The target was ferredoxin: MIKYNILHYKEDCISCGACAAICPDFWEMDEEGMAHLKESHKVEDHWERQINSEDSRARNQEAAEACPVNIIKLQKID

The starting antibody Fv, numbered sequentially along each chain, was: VH: QVQLVQSGAEVKKPGASVKVSCKASGYSFKRAFFNWMRQAPGQGLEWMGWILAYNADTKYADKFQGRVTFTLDTSISTAYMELSRLRSDDTAVYYCARHKEFKPAFAYWGQGTLVTVSS VL: DVVMTQSPLSLPVTLGQPASISCRSSQSLLSSKGANRLHWYLQKPGQSPQLLIYKGSKRDSGVPDRFSGSGSGTDFTLKISRVEAEDVGVYYCMQNLKMPYTFGQGTKLEIK

Here is the predicted structure of the unmutated complex.
Amino acid sequence: MIKYNILHYKEDCISCGACAAICPDFWEMDEEGMAHLKESHKVEDHWERQINSEDSRARNQEAAEACPVNIIKLQKID
Amino acid sequence: QVQLVQSGAEVKKPGASVKVSCKASGYSFKRAFFNWMRQAPGQGLEWMGWILAYNADTKYADKFQGRVTFTLDTSISTAYMELSRLRSDDTAVYYCARHKEFKPAFAYWGQGTLVTVSS
Amino acid sequence: DVVMTQSPLSLPVTLGQPASISCRSSQSLLSSKGANRLHWYLQKPGQSPQLLIYKGSKRDSGVPDRFSGSGSGTDFTLKISRVEAEDVGVYYCMQNLKMPYTFGQGTKLEIK
Repeated sequence: MIKYNILHYKEDCISCGACAAICPDFWEMDEEGMAHLKESHKVEDHWERQINSEDSRARNQEAAEACPVNIIKLQKID
Repeated sequence: QVQLVQSGAEVKKPGASVKVSCKASGYSFKRAFFNWMRQAPGQGLEWMGWILAYNADTKYADKFQGRVTFTLDTSISTAYMELSRLRSDDTAVYYCARHKEFKPAFAYWGQGTLVTVSS
Repeated sequence: DVVMTQSPLSLPVTLGQPASISCRSSQSLLSSKGANRLHWYLQKPGQSPQLLIYKGSKRDSGVPDRFSGSGSGTDFTLKISRVEAEDVGVYYCMQNLKMPYTFGQGTKLEIK
């Protein structure tokens, strides 16, 4: 039973494109060049999306580890 | 704790090339994103471009397109800036810089490398 | 290109007195997410630039609280409530909303 929240603090994105290159199923660059987490919704100062598989967790962990400003977080939910 | 240490000063003749190194420590190189700036004597700062360590993707300011190349050597955690067909107005201190977590500004700067171009 | 204009370019100040530096951009620096992509650096004599303020108003770690940034969109101000000798140097604003990233001309702060 794997449940995680992906958190993205988009305000601090530096438009490098790493997350979208690593994990295009989840990440895209918008017309301003800011990274966006597909199918996410805004919560306070960040964007959230739930995922339910180890495969999704591992791919997004790779995107998080490549972010130069470290604004992608994975948070376990139970 | 992040340190950026650059190569030493260089003197070049017009028409030559120069390659400046920037060695990073205290930070995961996988996450590295190097920006390069320069500063002519007595002048302000000028952005030259960036390189993303993850895939070696680059952006160059139009002014330098065709003359500058950014590269990486991941085995020694080092970024390089090479500027070719040097002119006297390329005389400047060259800086590498990087971001800190949650800060979309340049939080870490190398010590600078003076490149002097003279006949 | 986004043009960054600082004023004054030369700022002699008496120790202990306030100082204020203006930075104006030719285009709004407010991102669609409501954050200003305007940053302030200090370059002390013979040193590399160091970050003071990011996103218009946020102090970098270790920066004294006598430094404050304000403004939004196109008009930004850096203030020093009480100038100390260690504050001498050239202050730059920089934008990184649109490439190429651009700096203001610099404001040289000196003790008179």

All structures and binding effects described here were predicted by computation, and none was measured.

## Mutant 1: light-chain Y101F

Light-chain Y101F was predicted to be neutral, so the starting design remained the parent sequence. This CDR-L3 tyrosine only grazed target Ile14, and phenylalanine made no consistent contact, suggesting that the hydroxyl contributed little.

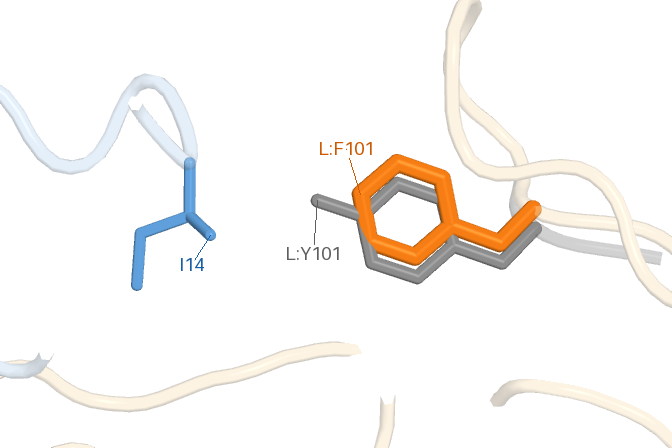
Light-chain Y101F beside target Ile14, with the old side chain gray, the new one orange and the target blue. Dashes in these pictures mark polar contacts in a single prediction; a bond that most other predictions lack is treated as absent in the text.

## Mutant 2: heavy-chain F33L

Heavy-chain F33L, in CDR-H1, was predicted to boost binding and entered the parent sequence. Both side chains rested against target Ile14, Cys16 and Pro68, and heavy-chain Arg31 lost a hydrogen bond to the target Glu65 backbone. The contacts did not explain the gain, though leucine may have fitted this nonpolar patch better than a rigid ring.

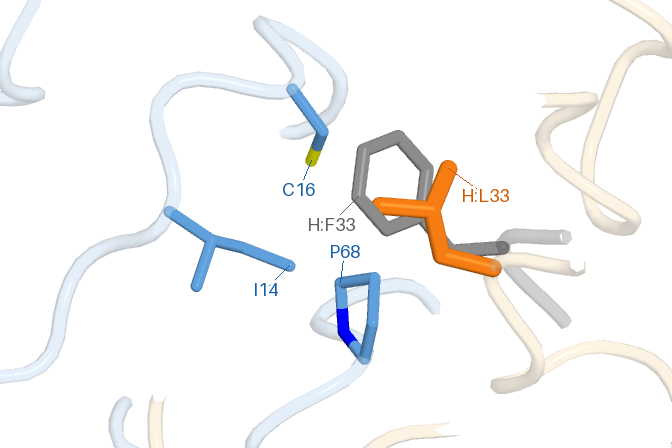
Heavy-chain F33L with target Ile14, Cys16 and Pro68.

## Mutant 3: heavy-chain P104N, light-chain S32H

With heavy-chain P104N and light-chain S32H, the modelled interface deteriorated sharply. The CDR-H3 proline had lain against target Asp12, and the CDR-L1 serine had hydrogen-bonded to target Glu32; their replacements made only glancing contact. Light-chain Lys55 also lost its salt bridge to target Glu11. Either mutation could have been responsible, and neither was kept.

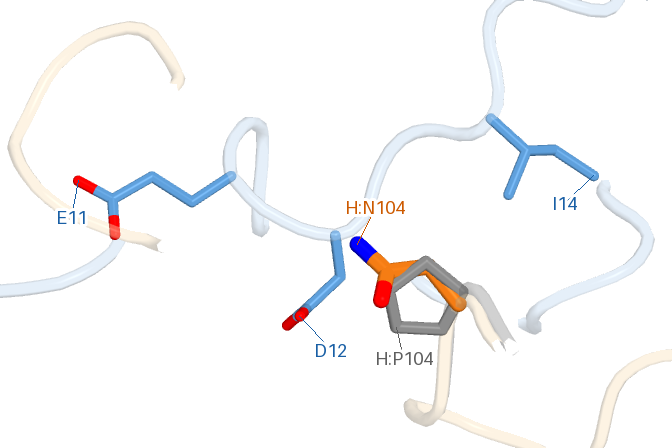
Heavy-chain P104N with target Glu11, Asp12 and Ile14.

## Mutant 4: heavy-chain L52Y

Heavy-chain L52Y, in CDR-H2, gave far lower predicted affinity than the parent sequence. Tyrosine kept leucine's contacts with target Cys16 and Ala18, reached Pro68 and hydrogen-bonded to the Ala66 backbone. However, heavy-chain Leu33 and Trp50 both lost contact with target Cys16, so the ring probably crowded its neighbours.

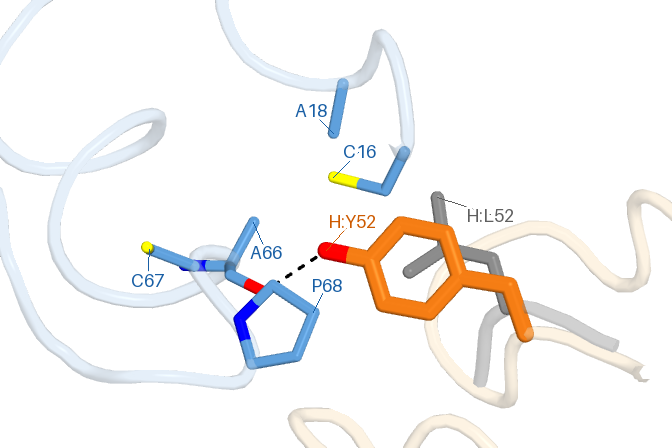
Heavy-chain L52Y with target Cys16, Ala18, Ala66 and Pro68.

## Mutant 5: heavy-chain E101D, light-chain S31N

The mutant combining heavy-chain E101D and light-chain S31N was expected to be a stronger binder and became the parent sequence. In CDR-H3, the shorter aspartate kept the hydrogen bond to target Asn70 but gave up a salt bridge to Lys73. In CDR-L1, serine had only brushed target Glu32, whereas asparagine hydrogen-bonded to the target Glu11 backbone. That bond may have helped, but the two effects were not separated.

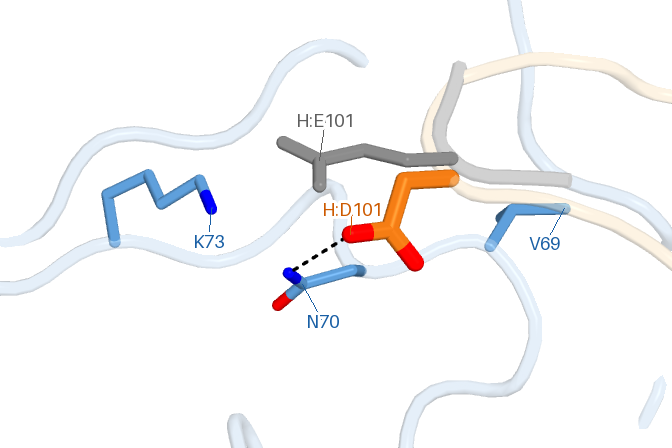
Heavy-chain E101D with target Val69, Asn70 and Lys73.

## Mutant 6: heavy-chain P104R

Heavy-chain P104R was predicted to be strongly deleterious. Arginine traded proline's contact with target Asp12 for one with Ile14 and a hydrogen bond to the Cys13 backbone. Meanwhile, heavy-chain Leu33 parted from target Cys16, and light-chain Asn31 lost its backbone bond. The compact, rigid proline may have held CDR-H3 in a shape that suited the adjacent loops.

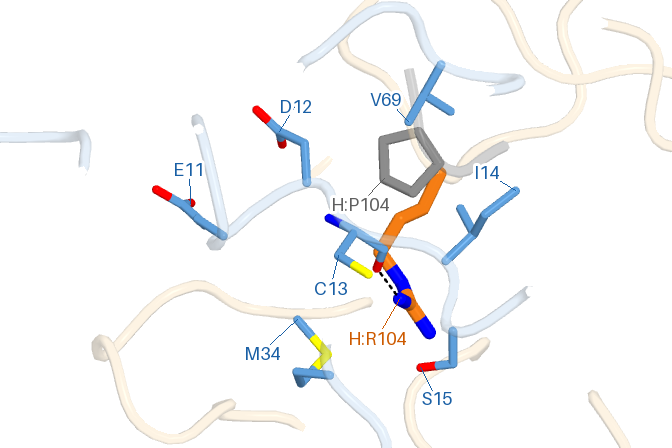
Heavy-chain P104R with target Asp12, Cys13 and Ile14.

## Mutant 7: heavy-chain L33F

Restoring phenylalanine through heavy-chain L33F was predicted to diminish binding, so leucine stayed. Contacts with target Ile14, Cys16 and Pro68 persisted, but heavy-chain Trp50 came away from target Cys16, consistent with a ring too bulky for the shared space.

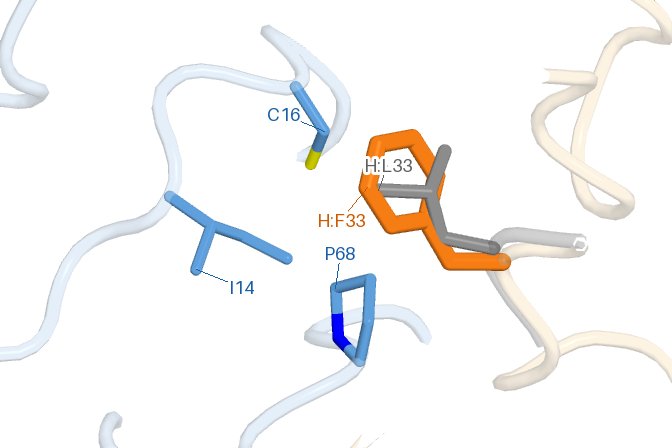
Heavy-chain L33F with target Ile14, Cys16 and Pro68.

## Mutant 8: light-chain K55R

Predicted affinity was lower with light-chain K55R, in CDR-L2. Arginine preserved lysine's salt bridges to target Glu11 and Asp12 and added close contact with Glu11. These contacts offered no clear reason for the decline, but conserving the charge was evidently not enough.

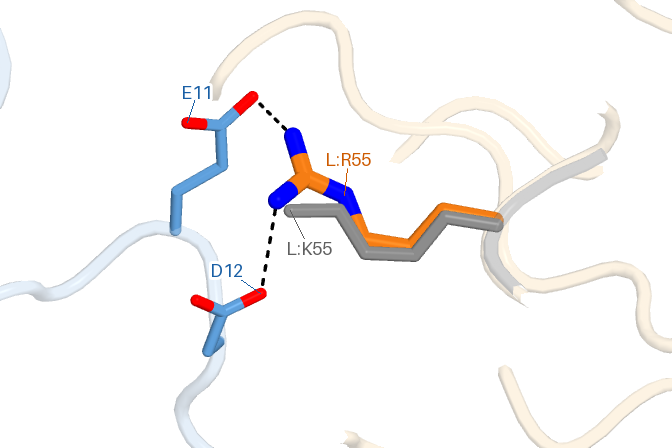
Light-chain K55R with target Glu11 and Asp12.

## Mutant 9: heavy-chain Y54R and D101Y

Heavy-chain Y54R and D101Y together were expected to give a much weaker binder. In the parent sequence, CDR-H2 Tyr54 lay against target Ile22 and Ala66 and hydrogen-bonded to Glu62, while heavy-chain Asp101 bonded to target Asn70. The mutant could not be placed reliably on ferredoxin, leaving its contacts and each mutation's share of the loss unknown.

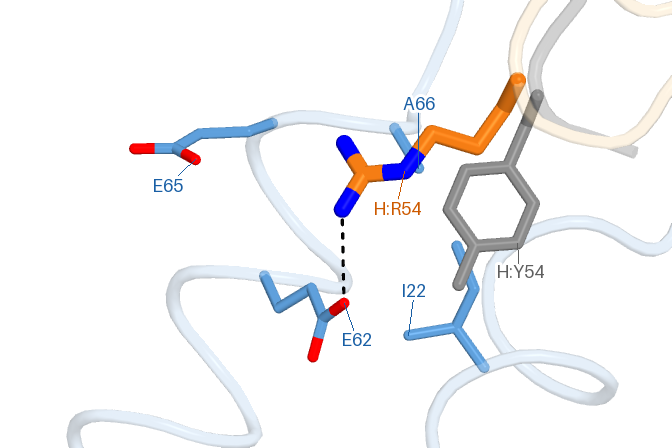
Heavy-chain Y54R with target Ile22, Glu62, Glu65 and Ala66.

## Mutant 10: heavy-chain D101Q, light-chain K33W

The modelled interface deteriorated with heavy-chain D101Q plus light-chain K33W. Glutamine retained the hydrogen bond to target Asn70. In CDR-L1, tryptophan removed a positive charge near target Lys10, kept contact with Lys10 and Glu11, and reached target Trp47. These changes looked harmless or helpful, so the contacts left the result unexplained.

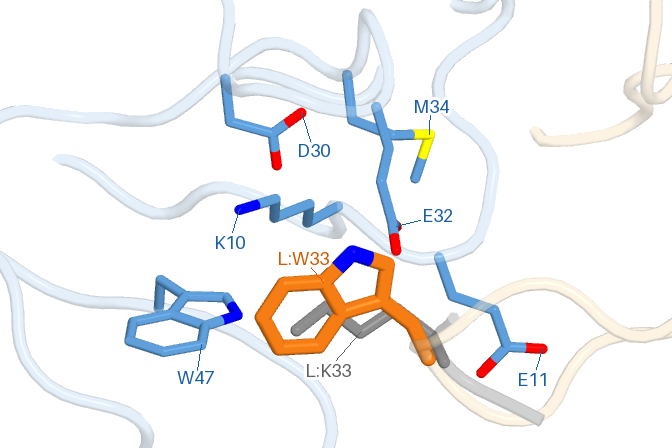
Light-chain K33W with target Lys10, Glu11 and Trp47.

## Mutant 11: heavy-chain L33V

Heavy-chain L33V was predicted to be deleterious. Valine still touched target Ile14 and Pro68 but fell short of Cys16, and heavy-chain Arg31 lost hydrogen bonds to the target backbone at Ala64 and Cys67. With phenylalanine apparently too large and valine too short, leucine seemed the closest fit.

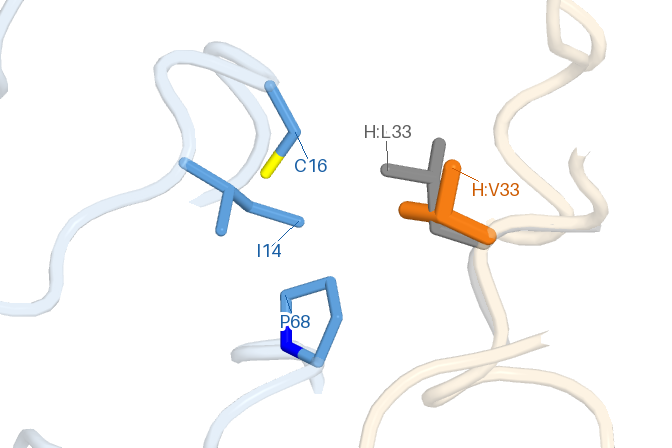
Heavy-chain L33V with target Ile14, Cys16 and Pro68.

## Mutant 12: heavy-chain N55L, light-chain S32I

Pairing heavy-chain N55L with light-chain S32I lowered predicted affinity. The CDR-H2 leucine, like the asparagine before it, only skimmed the target helix around Ala21. Isoleucine touched target Glu32 but could not replace serine's hydrogen bond, a plausible cost beside a carboxylate. Heavy-chain Tyr54 gained contact with target Glu62, while heavy-chain Arg31 lost its bond to target Cys67. Neither mutation was tested alone.

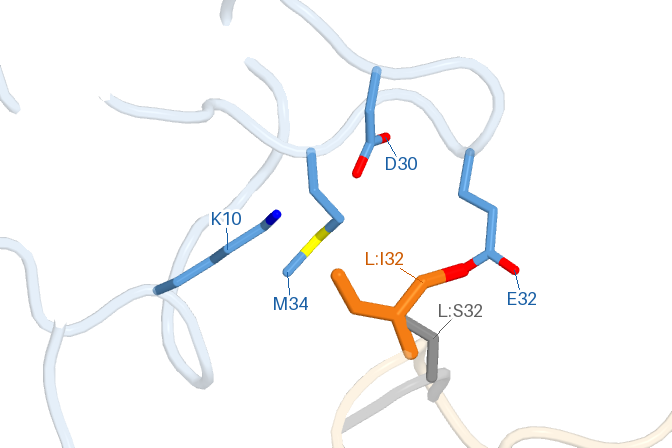
Light-chain S32I with target Lys10, Asp30, Glu32 and Met34.

## Mutant 13: light-chain R37M

Light-chain R37M, in CDR-L1, was predicted to diminish binding greatly. Arginine had donated hydrogen bonds to the target backbone at Glu11 and Cys13; methionine, with no side-chain donor, scarcely reached Cys13. Despite some new contacts elsewhere, heavy-chain Arg31 lost bonds to target Ala64 and Asn70, and heavy-chain Leu33 left target Cys16. Light-chain Arg37 therefore probably helped seat both chains.

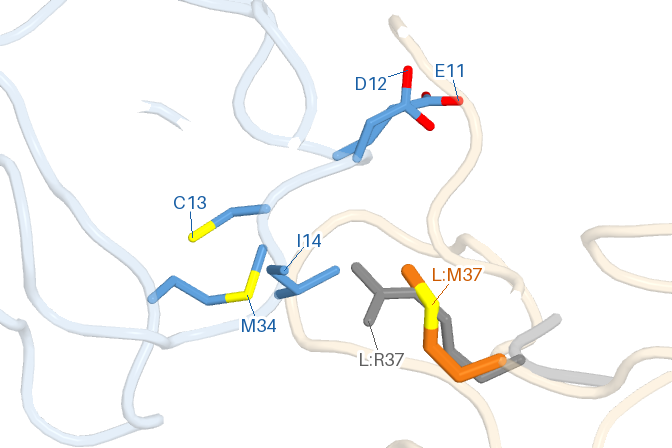
Light-chain R37M with target Glu11, Asp12 and Cys13.

## Mutant 14: heavy-chain L52M

The heavy-chain L52M mutant was expected to be a weaker binder than the parent sequence. Both residues met target Cys16 and Ala18, so the contacts did not distinguish them. The more flexible methionine may have been costlier to hold in place than branched leucine.

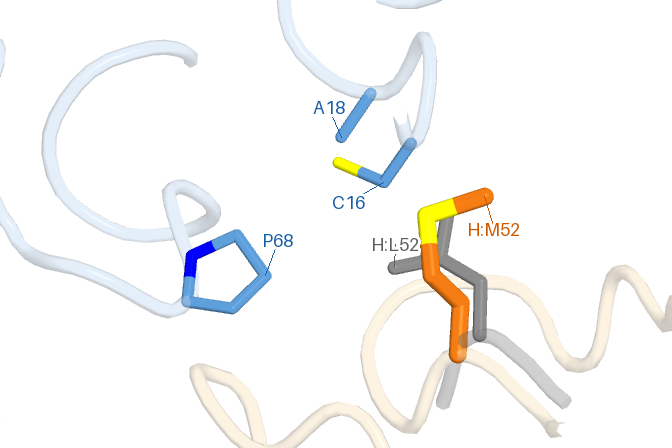
Heavy-chain L52M with target Cys16, Ala18 and Pro68.

## Mutant 15: heavy-chain L52F and F102M

Heavy-chain L52F with F102M was predicted to be highly deleterious. Phe52 added contact with target Pro68, but heavy-chain Leu33 lost target Ile14, and heavy-chain Arg31 lost bonds to target Ala64 and Asn70. In CDR-H3, Met102 kept the contacts with target Tyr9 and Ile71 and the main-chain hydrogen bond to Val69, losing only Lys73. The resemblance to L52Y suggested crowding at position 52, without proving it.

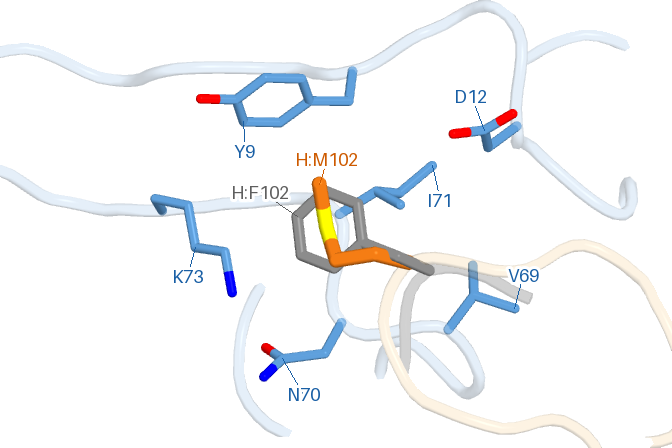
Heavy-chain F102M with target Tyr9, Val69, Ile71 and Lys73.

## Mutant 16: light-chain N31D

After light-chain N31D, predicted affinity was much lower. Asparagine's hydrogen bond to the target Glu11 backbone disappeared, leaving aspartate only marginally near target Glu11 and Met34. Heavy-chain Arg31 also lost backbone bonds to target Ala64 and Cys67. Replacing an amide donor with a negative charge probably suited this acidic loop poorly.

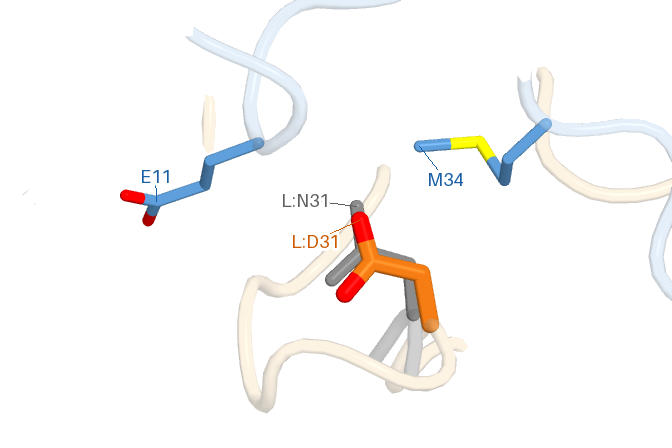
Light-chain N31D with target Glu11 and Met34.

## Mutant 17: heavy-chain L52F and D101E

When heavy-chain L52F was combined with D101E, the modelled interface deteriorated markedly. Glutamate kept the bond to target Asn70 and regained the Lys73 salt bridge, while phenylalanine again extended to target Pro68. Added contacts could not account for the drop, although every mutant with a ring at position 52 had fared badly.

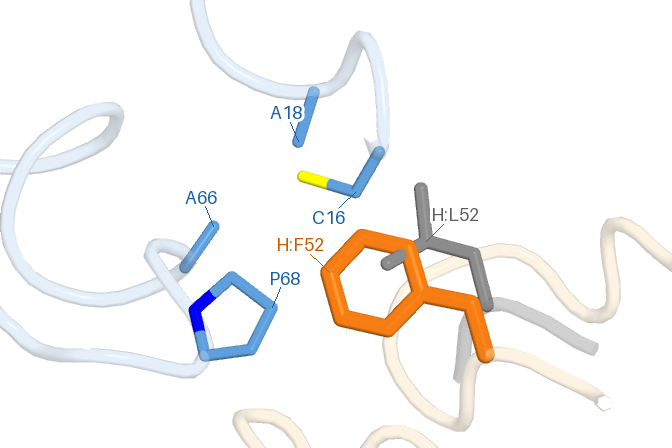
Heavy-chain L52F with target Cys16, Ala18, Ala66 and Pro68.

## Mutant 18: heavy-chain F102M, light-chain K33E

Heavy-chain F102M with light-chain K33E was predicted to boost binding, and both were kept. Methionine again preserved phenylalanine's interactions except with target Lys73. Glutamate removed the like-charge pairing with target Lys10, formed a salt bridge to target Lys42 and hydrogen-bonded to target Trp47. Light-chain Asn31 gained contact with target Met34, while heavy-chain Lys30 lost its salt bridge to target Glu65. The charge reversal offered a plausible explanation, but its effect was not isolated.

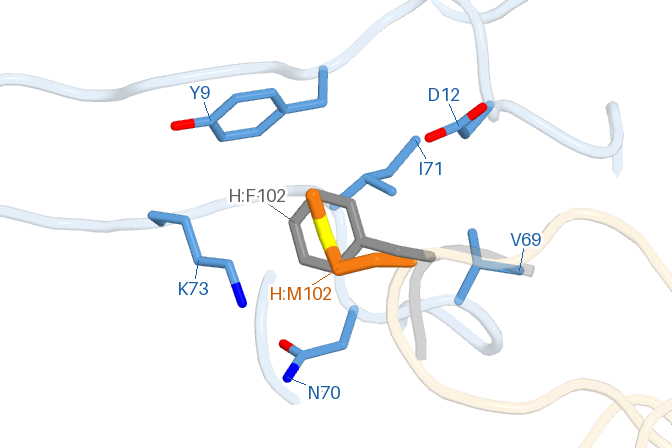
Heavy-chain F102M with target Tyr9, Val69, Ile71 and Lys73.

## What the predictions favored

The best design carried heavy-chain F33L, E101D and F102M with light-chain S31N and K33E. Its interface was confidently modelled, and it was expected to be a far stronger binder than the starting Fv.

Its sequence was: VH: QVQLVQSGAEVKKPGASVKVSCKASGYSFKRALFNWMRQAPGQGLEWMGWILAYNADTKYADKFQGRVTFTLDTSISTAYMELSRLRSDDTAVYYCARHKDMKPAFAYWGQGTLVTVSS VL: DVVMTQSPLSLPVTLGQPASISCRSSQSLLNSEGANRLHWYLQKPGQSPQLLIYKGSKRDSGVPDRFSGSGSGTDFTLKISRVEAEDVGVYYCMQNLKMPYTFGQGTKLEIK

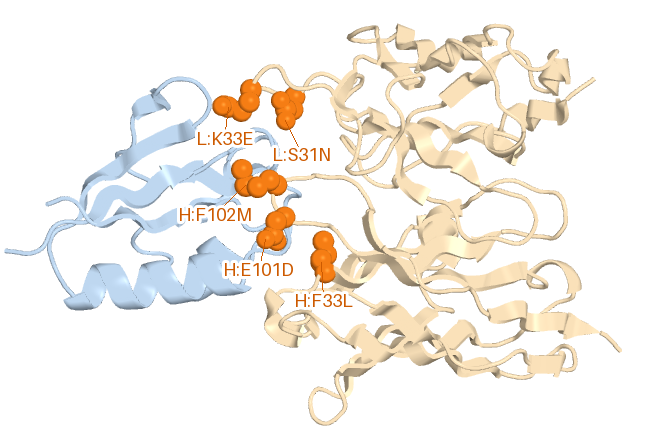
The final complex, with the target pale blue, the binder pale orange and side chains differing from the start as orange spheres.

On the heavy chain, the predictions favored medium-sized aliphatic residues, Leu33 and Leu52, beside Trp50 over the target patch of Ile14, Cys16, Ala18 and Pro68. Around them, the best design had Tyr54 against the target helices, Arg31 and Asp101 hydrogen-bonding to target Asn70, a nonpolar residue at 102 and proline at 104.

On the light chain, they favored polar partners: donors at Asn31 and Arg37 for the target backbone, Ser32 for target Glu32, and Lys55 for target Glu11 and Asp12. Negative charge appeared to suit position 33, near target lysines, but not position 31.

The predictions argued against rings at heavy-chain 33 or 52, valine at 33, methionine at 52, replacing heavy-chain Pro104, and removing the light-chain donors. Extra contacts alone were a poor guide, especially when neighbouring residues lost theirs.